# Designing a minibinder against a molybdopterin synthase sulfur carrier

Our target is the sulfur carrier subunit of molybdopterin synthase from Pseudomonadota, a small protein that delivers sulfur during molybdenum cofactor synthesis.

Target sequence: MIKLLFFARLREALQTGSETLDFSPELDSVAAIIELLQARGGIWGELFADDQTVLVAVNQEMCDLETSVKEGDEVAFFPPVTGG

Our starting binder, 94 residues and largely helical: LSRRVLSLVELYRRKGSVEKAERFVSKVNLKNLIKDFKGLVKDAKEYPSDYKPGYVLILVMVAYIGMLRARDPEYIADFIEIAEEFAEFFEKLQ

Predicted complex (target, then binder):
Amino acid sequence: MIKLLFFARLREALQTGSETLDFSPELDSVAAIIELLQARGGIWGELFADDQTVLVAVNQEMCDLETSVKEGDEVAFFPPVTGG
Amino acid sequence: LSRRVLSLVELYRRKGSVEKAERFVSKVNLKNLIKDFKGLVKDAKEYPSDYKPGYVLILVMVAYIGMLRARDPEYIADFIEIAEEFAEFFEKLQ
Repeated sequence: MIKLLFFARLREALQTGSETLDFSPELDSVAAIIELLQARGGIWGELFADDQTVLVAVNQEMCDLETSVKEGDEVAFFPPVTGG
Repeated sequence: LSRRVLSLVELYRRKGSVEKAERFVSKVNLKNLIKDFKGLVKDAKEYPSDYKPGYVLILVMVAYIGMLRARDPEYIADFIEIAEEFAEFFEKLQ
């Protein structure tokens, strides 16, 4: 299982602060997880759009999109900073 | 800027990636960062069990970098307040 956390306005917009995913070889990176969330469409596609700057941590360490994810990991998403 | 914020910044320098935090702040609008981080302070008070120590350290470090980059005195003050709030929260996790 991979645990996803969503904070602040992500929590509010998604109407949840957490979600559990089954680990699979296709979900072995932060980028792969974001692609899965984007594919849901709607608010997920908007919040996780490719043009957003996202603050992400894996197991409480700040990371980038290429960071590997494995069984049991926790991936936290903090709100993207909109507009620049 | 309190000694508790500076102590946590030093802890982050030893354990985390300052480069990744600096890169993140360099890509974002500071006014929007302040808005989102004020929301995170409020969220931490409502959902404290989700704000584990490592997440709080990241938020302190990002706010600290925001403070260093800001030129507007109001933005500087806002980042200081945000950093102090998360530093206080971190102490309560001990």

The site spans the target's strand residues L5, F7 and A76, the loops around L55 and M62, and the tail from F78 onward, bordered by R9, R11 and E74. Every structure and every effect on binding you will see is computed, not measured.

Each mutant is compared with the template, our best design so far. I label the target's residues as such; all others are the binder's.

## 1. V18→T/K20→L/Y55→H

We begin with V18, which has no stable contact, and K20, which lies against target M62 and C63. Y55, in helix 4, covers target L5, F7, A57, Q60, E74, A76 and F78 and hydrogen-bonds to E74.

Predicted affinity rises, and this mutant becomes the template. L20 keeps the lysine's partners, and may suit them better as an uncharged, hydrophobic residue. H55 covers less surface but retains target Q60, A76, F78 and the hydrogen bond. T18 makes no lasting contact. We cannot divide the credit.

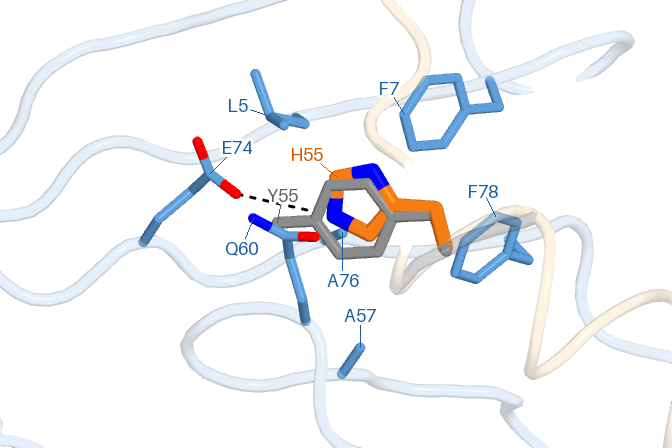
Y55→H beside target F7, Q60, E74 and F78, with the old side chain gray, the new one orange and target residues blue. These views use one predicted model apiece and draw its polar contacts as dashes; the text counts only contacts that most of the models share.

## 2. F24→N/L40→I/D43→N

F24, in helix 2, rests on target T53, V54, L55 and M62. In helix 3, L40 meets target A8, F78 and P79, while D43 hydrogen-bonds to the target's A8 backbone and pairs with its R11.

Predicted affinity falls sharply. N24 keeps only target L55, I40 loses target F78, and N43 gives up both polar interactions. Hydrophobic cover and charge pairing go together, and either loss could be costly.

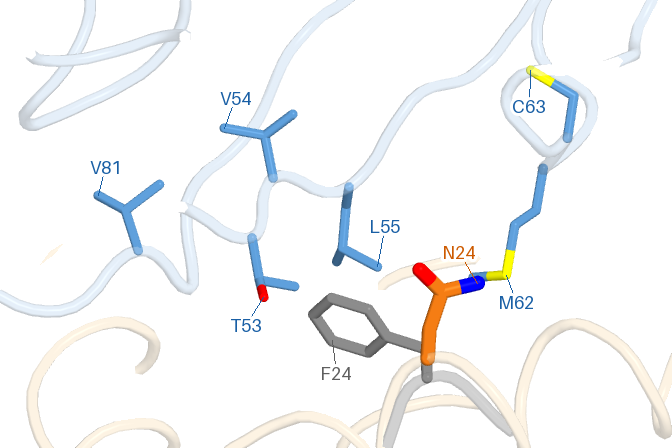
F24→N with target T53, V54, L55 and M62.

## 3. L33→M/I58→R

L33 only grazes target V81, and I58, in helix 4, sits against target E61 and M62.

The pair is predicted to impair binding severely. M33 remains marginal. R58 keeps its neighbours and adds a hydrogen bond to the target's Q60 backbone, but F37 loses target L55. Perhaps a long, charged side chain fits poorly beside this hydrophobic patch.

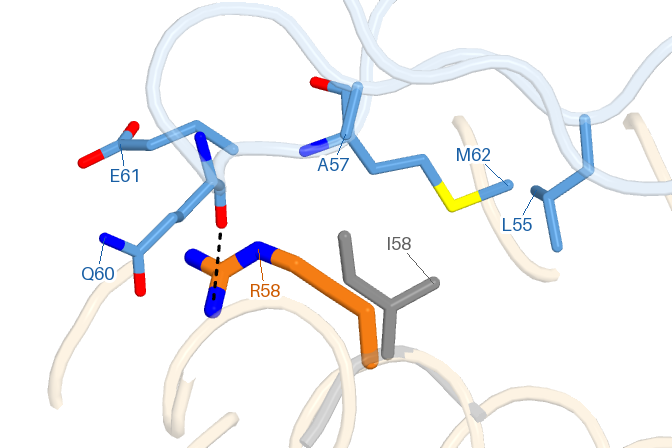
I58→R with target L55, Q60, E61 and M62.

## 4. K27→R/V28→I/Y51→T

K27 makes a backbone-to-backbone hydrogen bond with target G84. The loop residue V28 touches target T53 and V81, and Y51, in another loop, leans on target F7.

This mutant is inferior by the score. R27 loses the backbone bond, I28 trades target V81 for P80, and T51 hardly reaches target F7. H55 also loses its bond to target E74. A looser hold on the tail or on F7 could explain the decline.

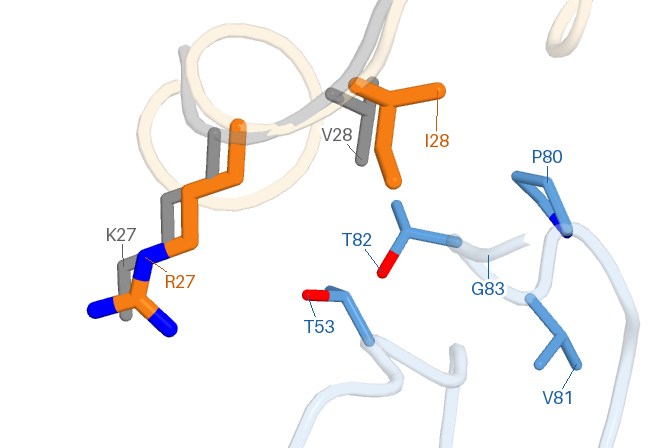
V28→I and K27→R with target T53, P80 and V81.

## 5. N32→A/I58→R/L59→I

N32 brushes target V81 and T82, I58 adjoins target E61 and M62, and L59 contacts target F78.

We see a steep fall in predicted affinity. A32 stays peripheral and I59 still reaches target F78. R58 bonds to the target's Q60 backbone and now forms a salt bridge with its E61. Arginine here is common to two heavy losses, so I suspect it despite those attractive contacts, though it never appears alone.

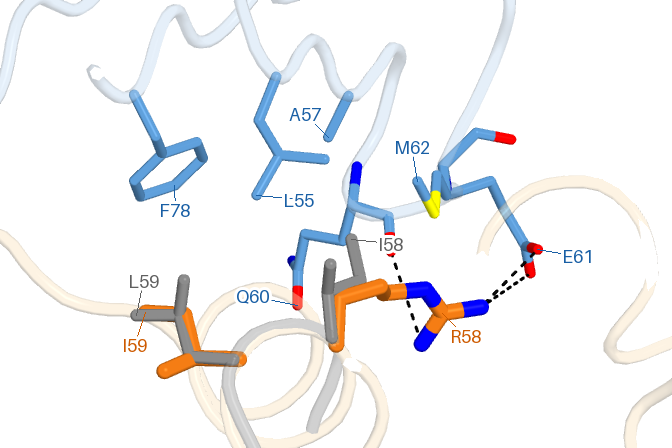
I58→R and L59→I with target Q60, E61, M62 and F78.

## 6. Y47→D/D50→E/Y51→W

Now consider the loop before helix 4. Y47 lies against target R11, D50 forms a salt bridge with that same arginine, and Y51 touches target F7.

Predicted affinity is essentially unchanged, so we keep the template. D47 has no stable partner, E50 turns to pair with target K3 and touch L5 and F7, and W51 spans target F7 and F78. These gains may offset losses at target R11, T53 and A76.

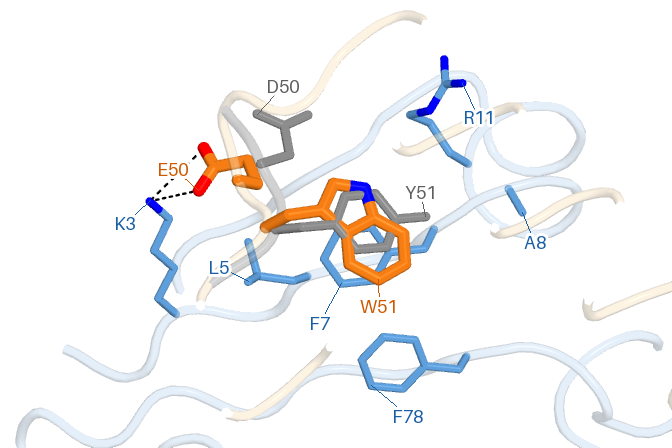
D50→E and Y51→W with target K3, L5, F7, R11 and F78.

## 7. L33→F/Y47→W/K52→M

L33 is at the fringe of target V81, and Y47 rests on target R11. K52, just before helix 4, contacts target Q60 and forms a salt bridge with target E74.

By the score, the result is inferior. The larger rings find no new partners, while M52 retains only target Q60. The missing charge pair is the simplest explanation.

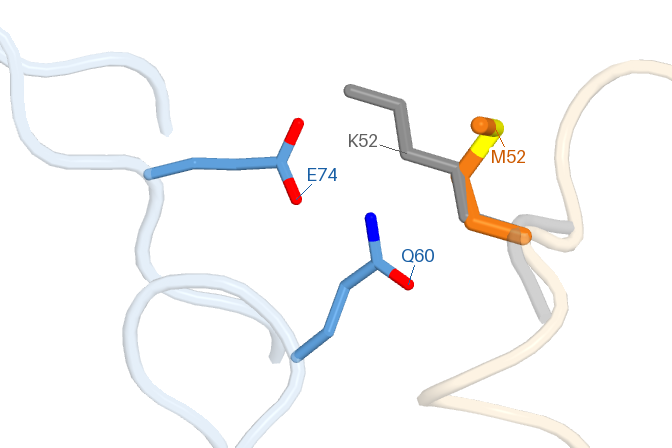
K52→M with target Q60 and E74.

## 8. D36→E/Y47→R

D36, in helix 3, pairs with target R9 and touches target P79 and V81. Y47 sits against target R11.

These substitutions are predicted to improve binding, and we carry both forward. E36 preserves the salt bridge, N32 gains a hydrogen bond to target T82, and L33 settles onto target V81. The longer acid may let the helix sit better along the tail. H55 gains target F7 but loses its bond to target E74. R47 puts positive charge beside target R11, so its contacts do not explain a gain.

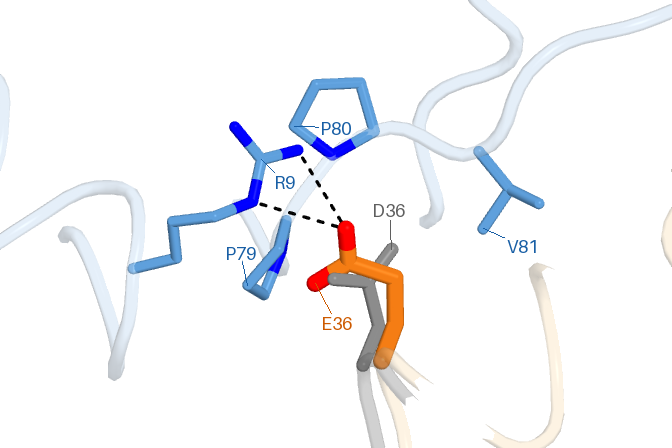
D36→E with target R9, P79 and V81.

## 9. Y12→F/D50→A

Y12, in helix 1, makes glancing contact with target M62, and D50 is paired with target R11.

The score hardly moves, and the template stays. F12 remains marginal, and A50 merely brushes target F7. This salt bridge seems dispensable, possibly because D43 also serves target R11.

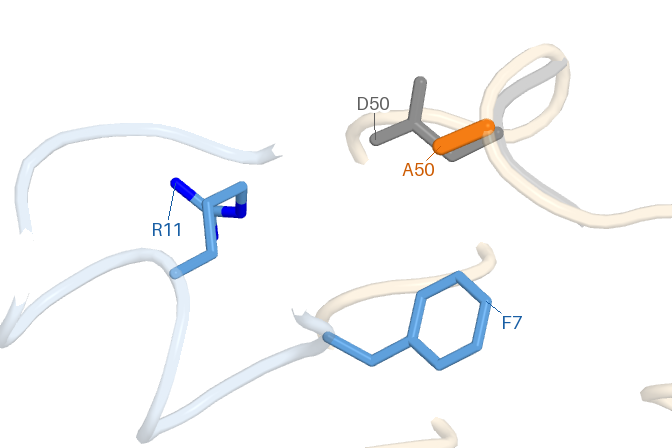
D50→A with target F7 and R11.

## 10. L20→A/P53→K

L20 now covers target M62, C63 and D64. P53, at the start of helix 4, just reaches target Q60.

Predicted affinity falls. A20 no longer extends to target D64, K53 stays peripheral, and L40 loses target A8. A new salt bridge from R23 to target D64 does not rescue the mutant. Alanine may offer too little hydrophobic surface, although the lysine could contribute.

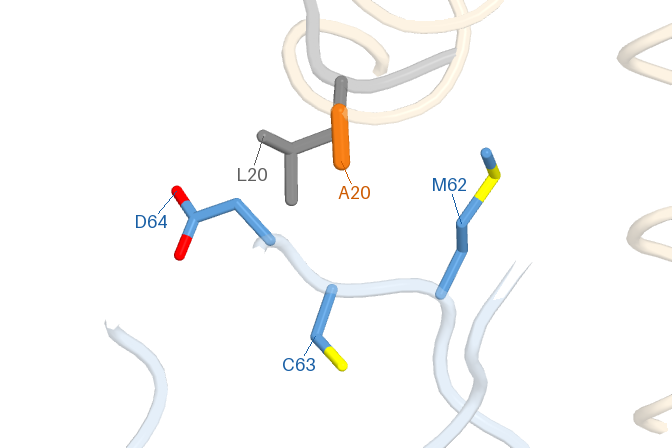
L20→A with target M62, C63 and D64.

## 11. D50→A/P53→L/I80→A

Here D50 pairs with target R11, P53 skims target Q60, and I80, in helix 5, has no lasting contact.

Predicted binding holds level, and nothing is carried forward. A50 and L53 make only faint contacts, and A80 makes no stable one. Again, the acid at position 50 looks optional.

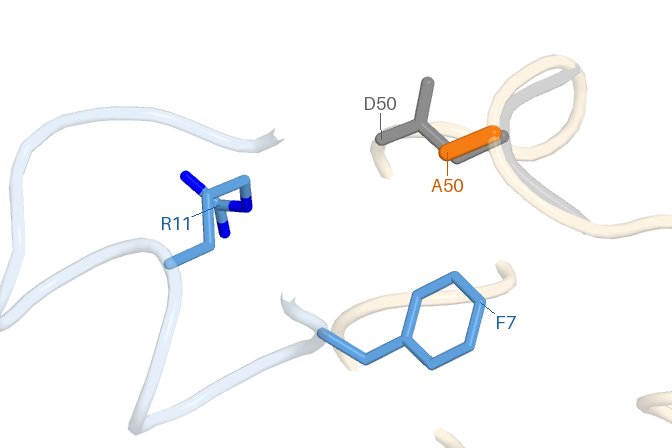
D50→A beside target F7 and R11.

## 12. N32→D/F37→M/P53→L

In helix 3, N32 hydrogen-bonds to target T82 and F37 touches target L55. P53 lies at the edge of target Q60.

The mutant is superior by the score and becomes our template. D32 keeps the hydrogen bond, M37 has no stable target contact, and L53 remains marginal. Aspartate might be a better acceptor for the threonine, but the contacts do not really explain the improvement.

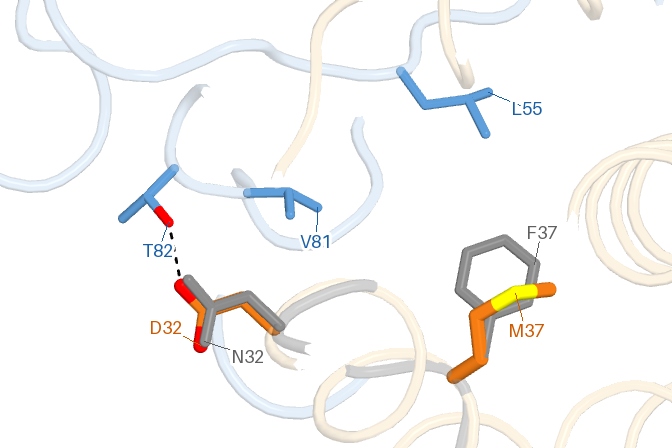
N32→D and F37→M with target L55, V81 and T82.

## 13. L20→M/D43→Q/R47→Y

L20 spans target M62, C63 and D64. D43 engages the target's A8 backbone and R11, and R47 lies beside that arginine.

The combination is predicted to impair binding. M20 keeps the same partners, though A21 loses target M62. Q43 preserves the backbone bond but not the salt bridge. Y47 removes the like-charge pairing and D50 picks up target R11, yet neither compensates. As in mutant 2, losing the charge at 43 is a plausible cause.

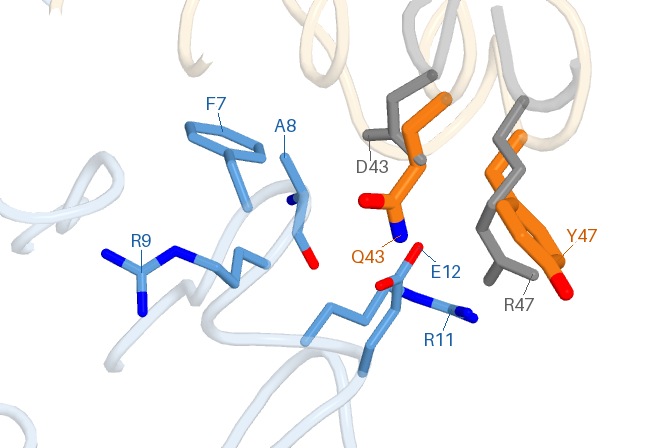
D43→Q and R47→Y with target A8 and R11.

## 14. K27→M/K38→R

K27, at the end of helix 2, bonds through its backbone to target G84. K38, in helix 3, has no stable partner on the target.

Predicted affinity drops drastically. The binder can no longer be placed reliably, so we have no new contacts to read. I lean toward blaming position 27, which is at the interface, but a backbone bond does not tell us why lysine should matter.

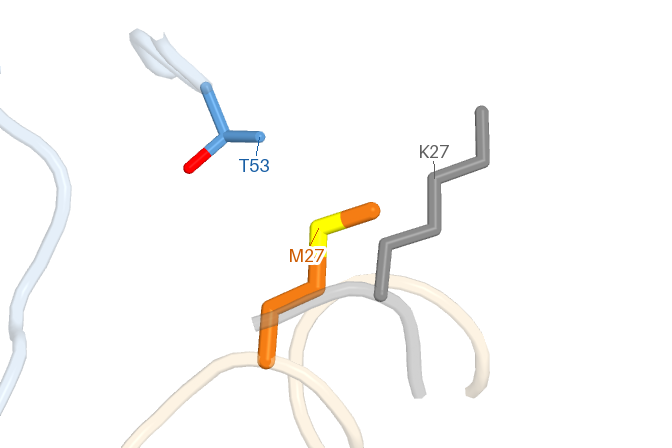
K27→M near target T53.

## 15. L20→D/D32→E/L40→N

L20 lies on target M62, C63 and D64, D32 bonds to target T82, and L40 covers target A8, F78 and P79.

This mutant scores as inferior. D20 brings negative charge near target D64, E32 loses the hydrogen bond, and N40 keeps only target A8. Each is a credible cost, particularly the polar residues facing hydrophobic surface.

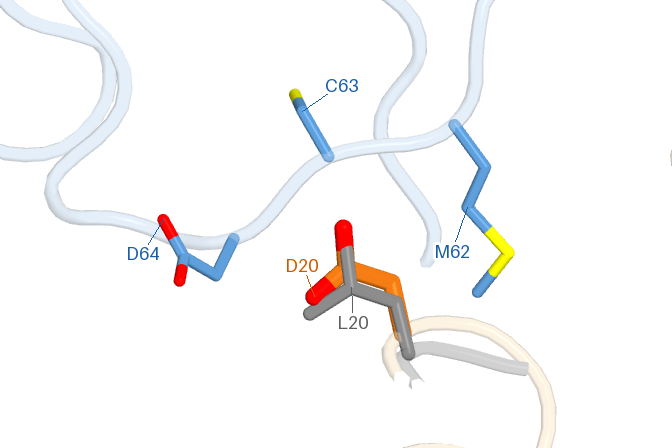
L20→D with target M62, C63 and D64.

## 16. L33→I/E36→R/R47→Y

L33 rests on target V81. E36 pairs with target R9 and lies along target P79 and V81, while R47 adjoins target R11.

Down goes the predicted affinity. R36 bonds to the target's P80 backbone but faces the like charge of its R9. I33 scarcely reaches target V81, and both N29 and D32 lose their bonds to target T82. Y47 stays on target R11. The charge reversal probably unsettles the hold on the tail.

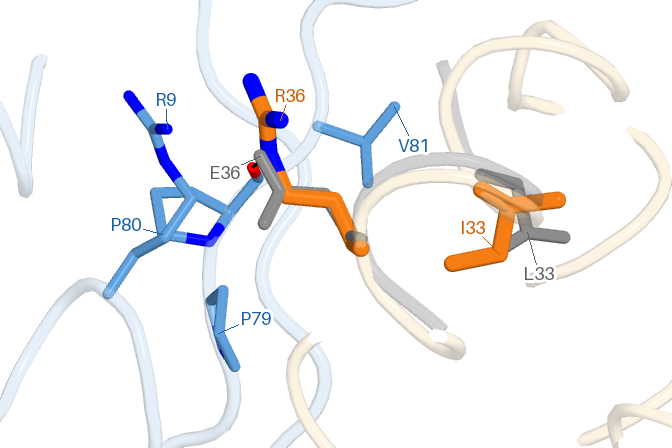
E36→R and L33→I with target R9, P79, P80 and V81.

## 17. V28→L/Y51→H/K52→M

V28 sits against target T53 and V81, Y51 meets target F7, and K52 touches target Q60 and pairs with its E74.

Binding is predicted to be greatly impaired, and no trustworthy arrangement of the complex emerges. All three positions were also changed in earlier inferior mutants. Disturbing both loops together may be too much, but we cannot single one out.

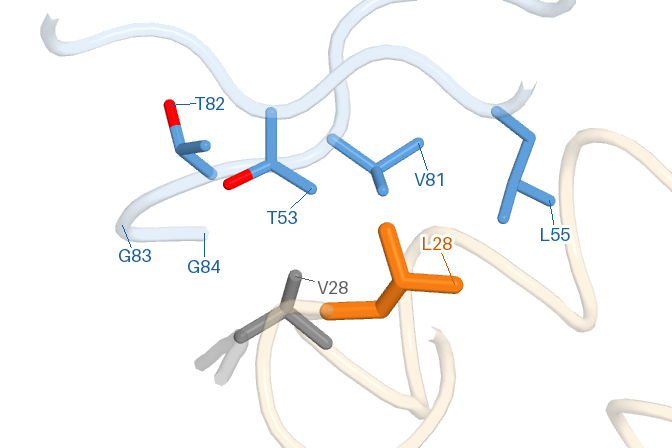
V28→L with target T53, L55 and V81.

## 18. K27→R/E36→D/Y51→R

K27 holds target G84 by a backbone bond, E36 pairs with target R9, and Y51 contacts target F7.

The mutant is far inferior by the score, and its placement is too uncertain to interpret. Aspartate at 36 served in earlier templates, so suspicion falls more on replacing K27 or the aromatic ring at 51.

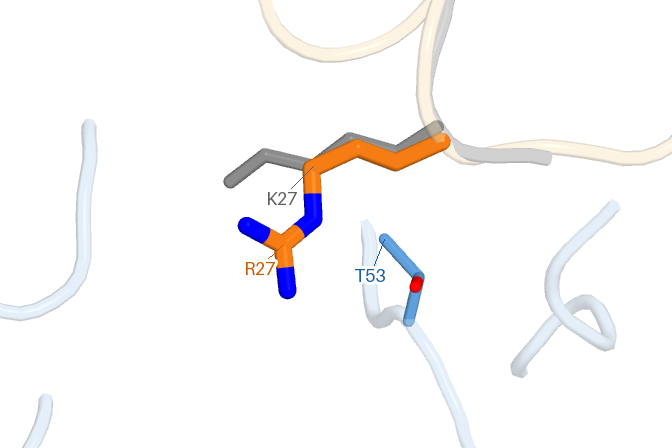
K27→R near target T53, with the mutant laid onto the earlier design's pose.

## 19. K15→R/L20→K/L53→K

K15, in helix 1, has no persistent contact. L20 covers target M62, C63 and D64, and L53 grazes target Q60.

The predicted effect is to impair binding. R15 gains a hydrogen bond to the target's Q60 backbone, K20 loses target D64, and K53 stays marginal. This fits a preference for leucine at 20, although lysine at 53 accompanies the decline, as in mutant 10.

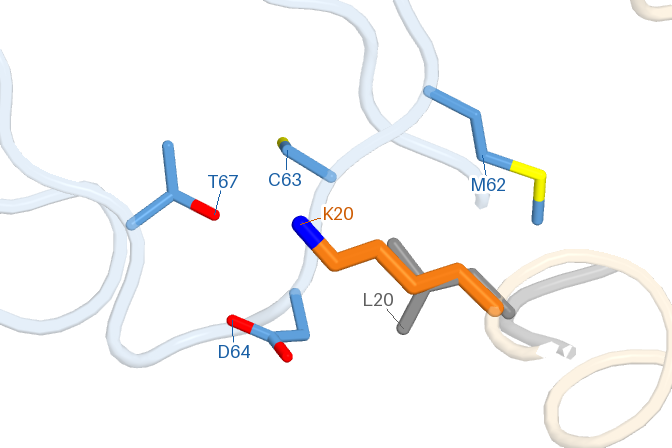
L20→K with target M62, C63 and D64.

## What this target wants

Our best design is mutant 12, carrying V18→T/K20→L/N32→D/D36→E/F37→M/Y47→R/P53→L/Y55→H. It is far superior to the start by the score, with a confidently predicted interface.

Final sequence: LSRRVLSLVELYRRKGSTELAERFVSKVNLKDLIKEMKGLVKDAKERPSDYKLGHVLILVMVAYIGMLRARDPEYIADFIEIAEEFAEFFEKLQ

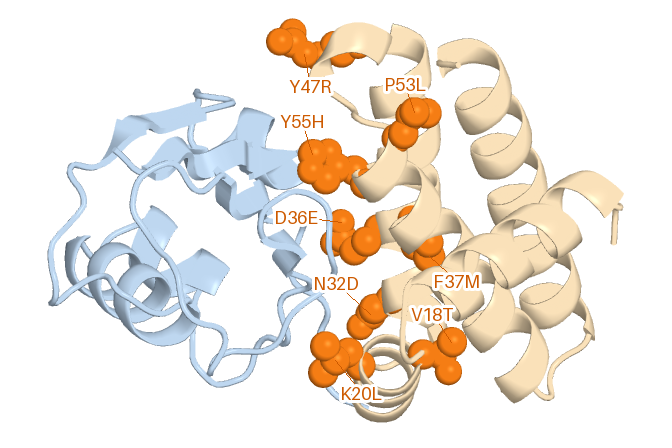
The final complex, with the target pale blue, the binder pale orange and side chains that differ from the start as orange spheres.

Substitutions always came in groups, so these lessons are inferences. The predictions favor hydrophobic cover on two patches: L20, F24 and I58 around target M62 and L55, and L40, H55, L59 and an aromatic residue at 51 over target F7, A8 and F78.

Around those patches they favor matched charges, with acids at 36 and 43 for target R9 and R11, and lysine at 52 for target E74. Along the target's tail, they favor keeping K27, V28 and L33, the backbone bond from N29, and a short hydrogen-bonding side chain at 32 for target T82. Position 50 is tolerant, and R47 is retained without a clear explanation.

The predictions argue against polar residues at 24 and 40, replacing leucine at 20, neutralizing 43 or 52, and arginine at 36 or 58, even when that arginine brings a new hydrogen bond.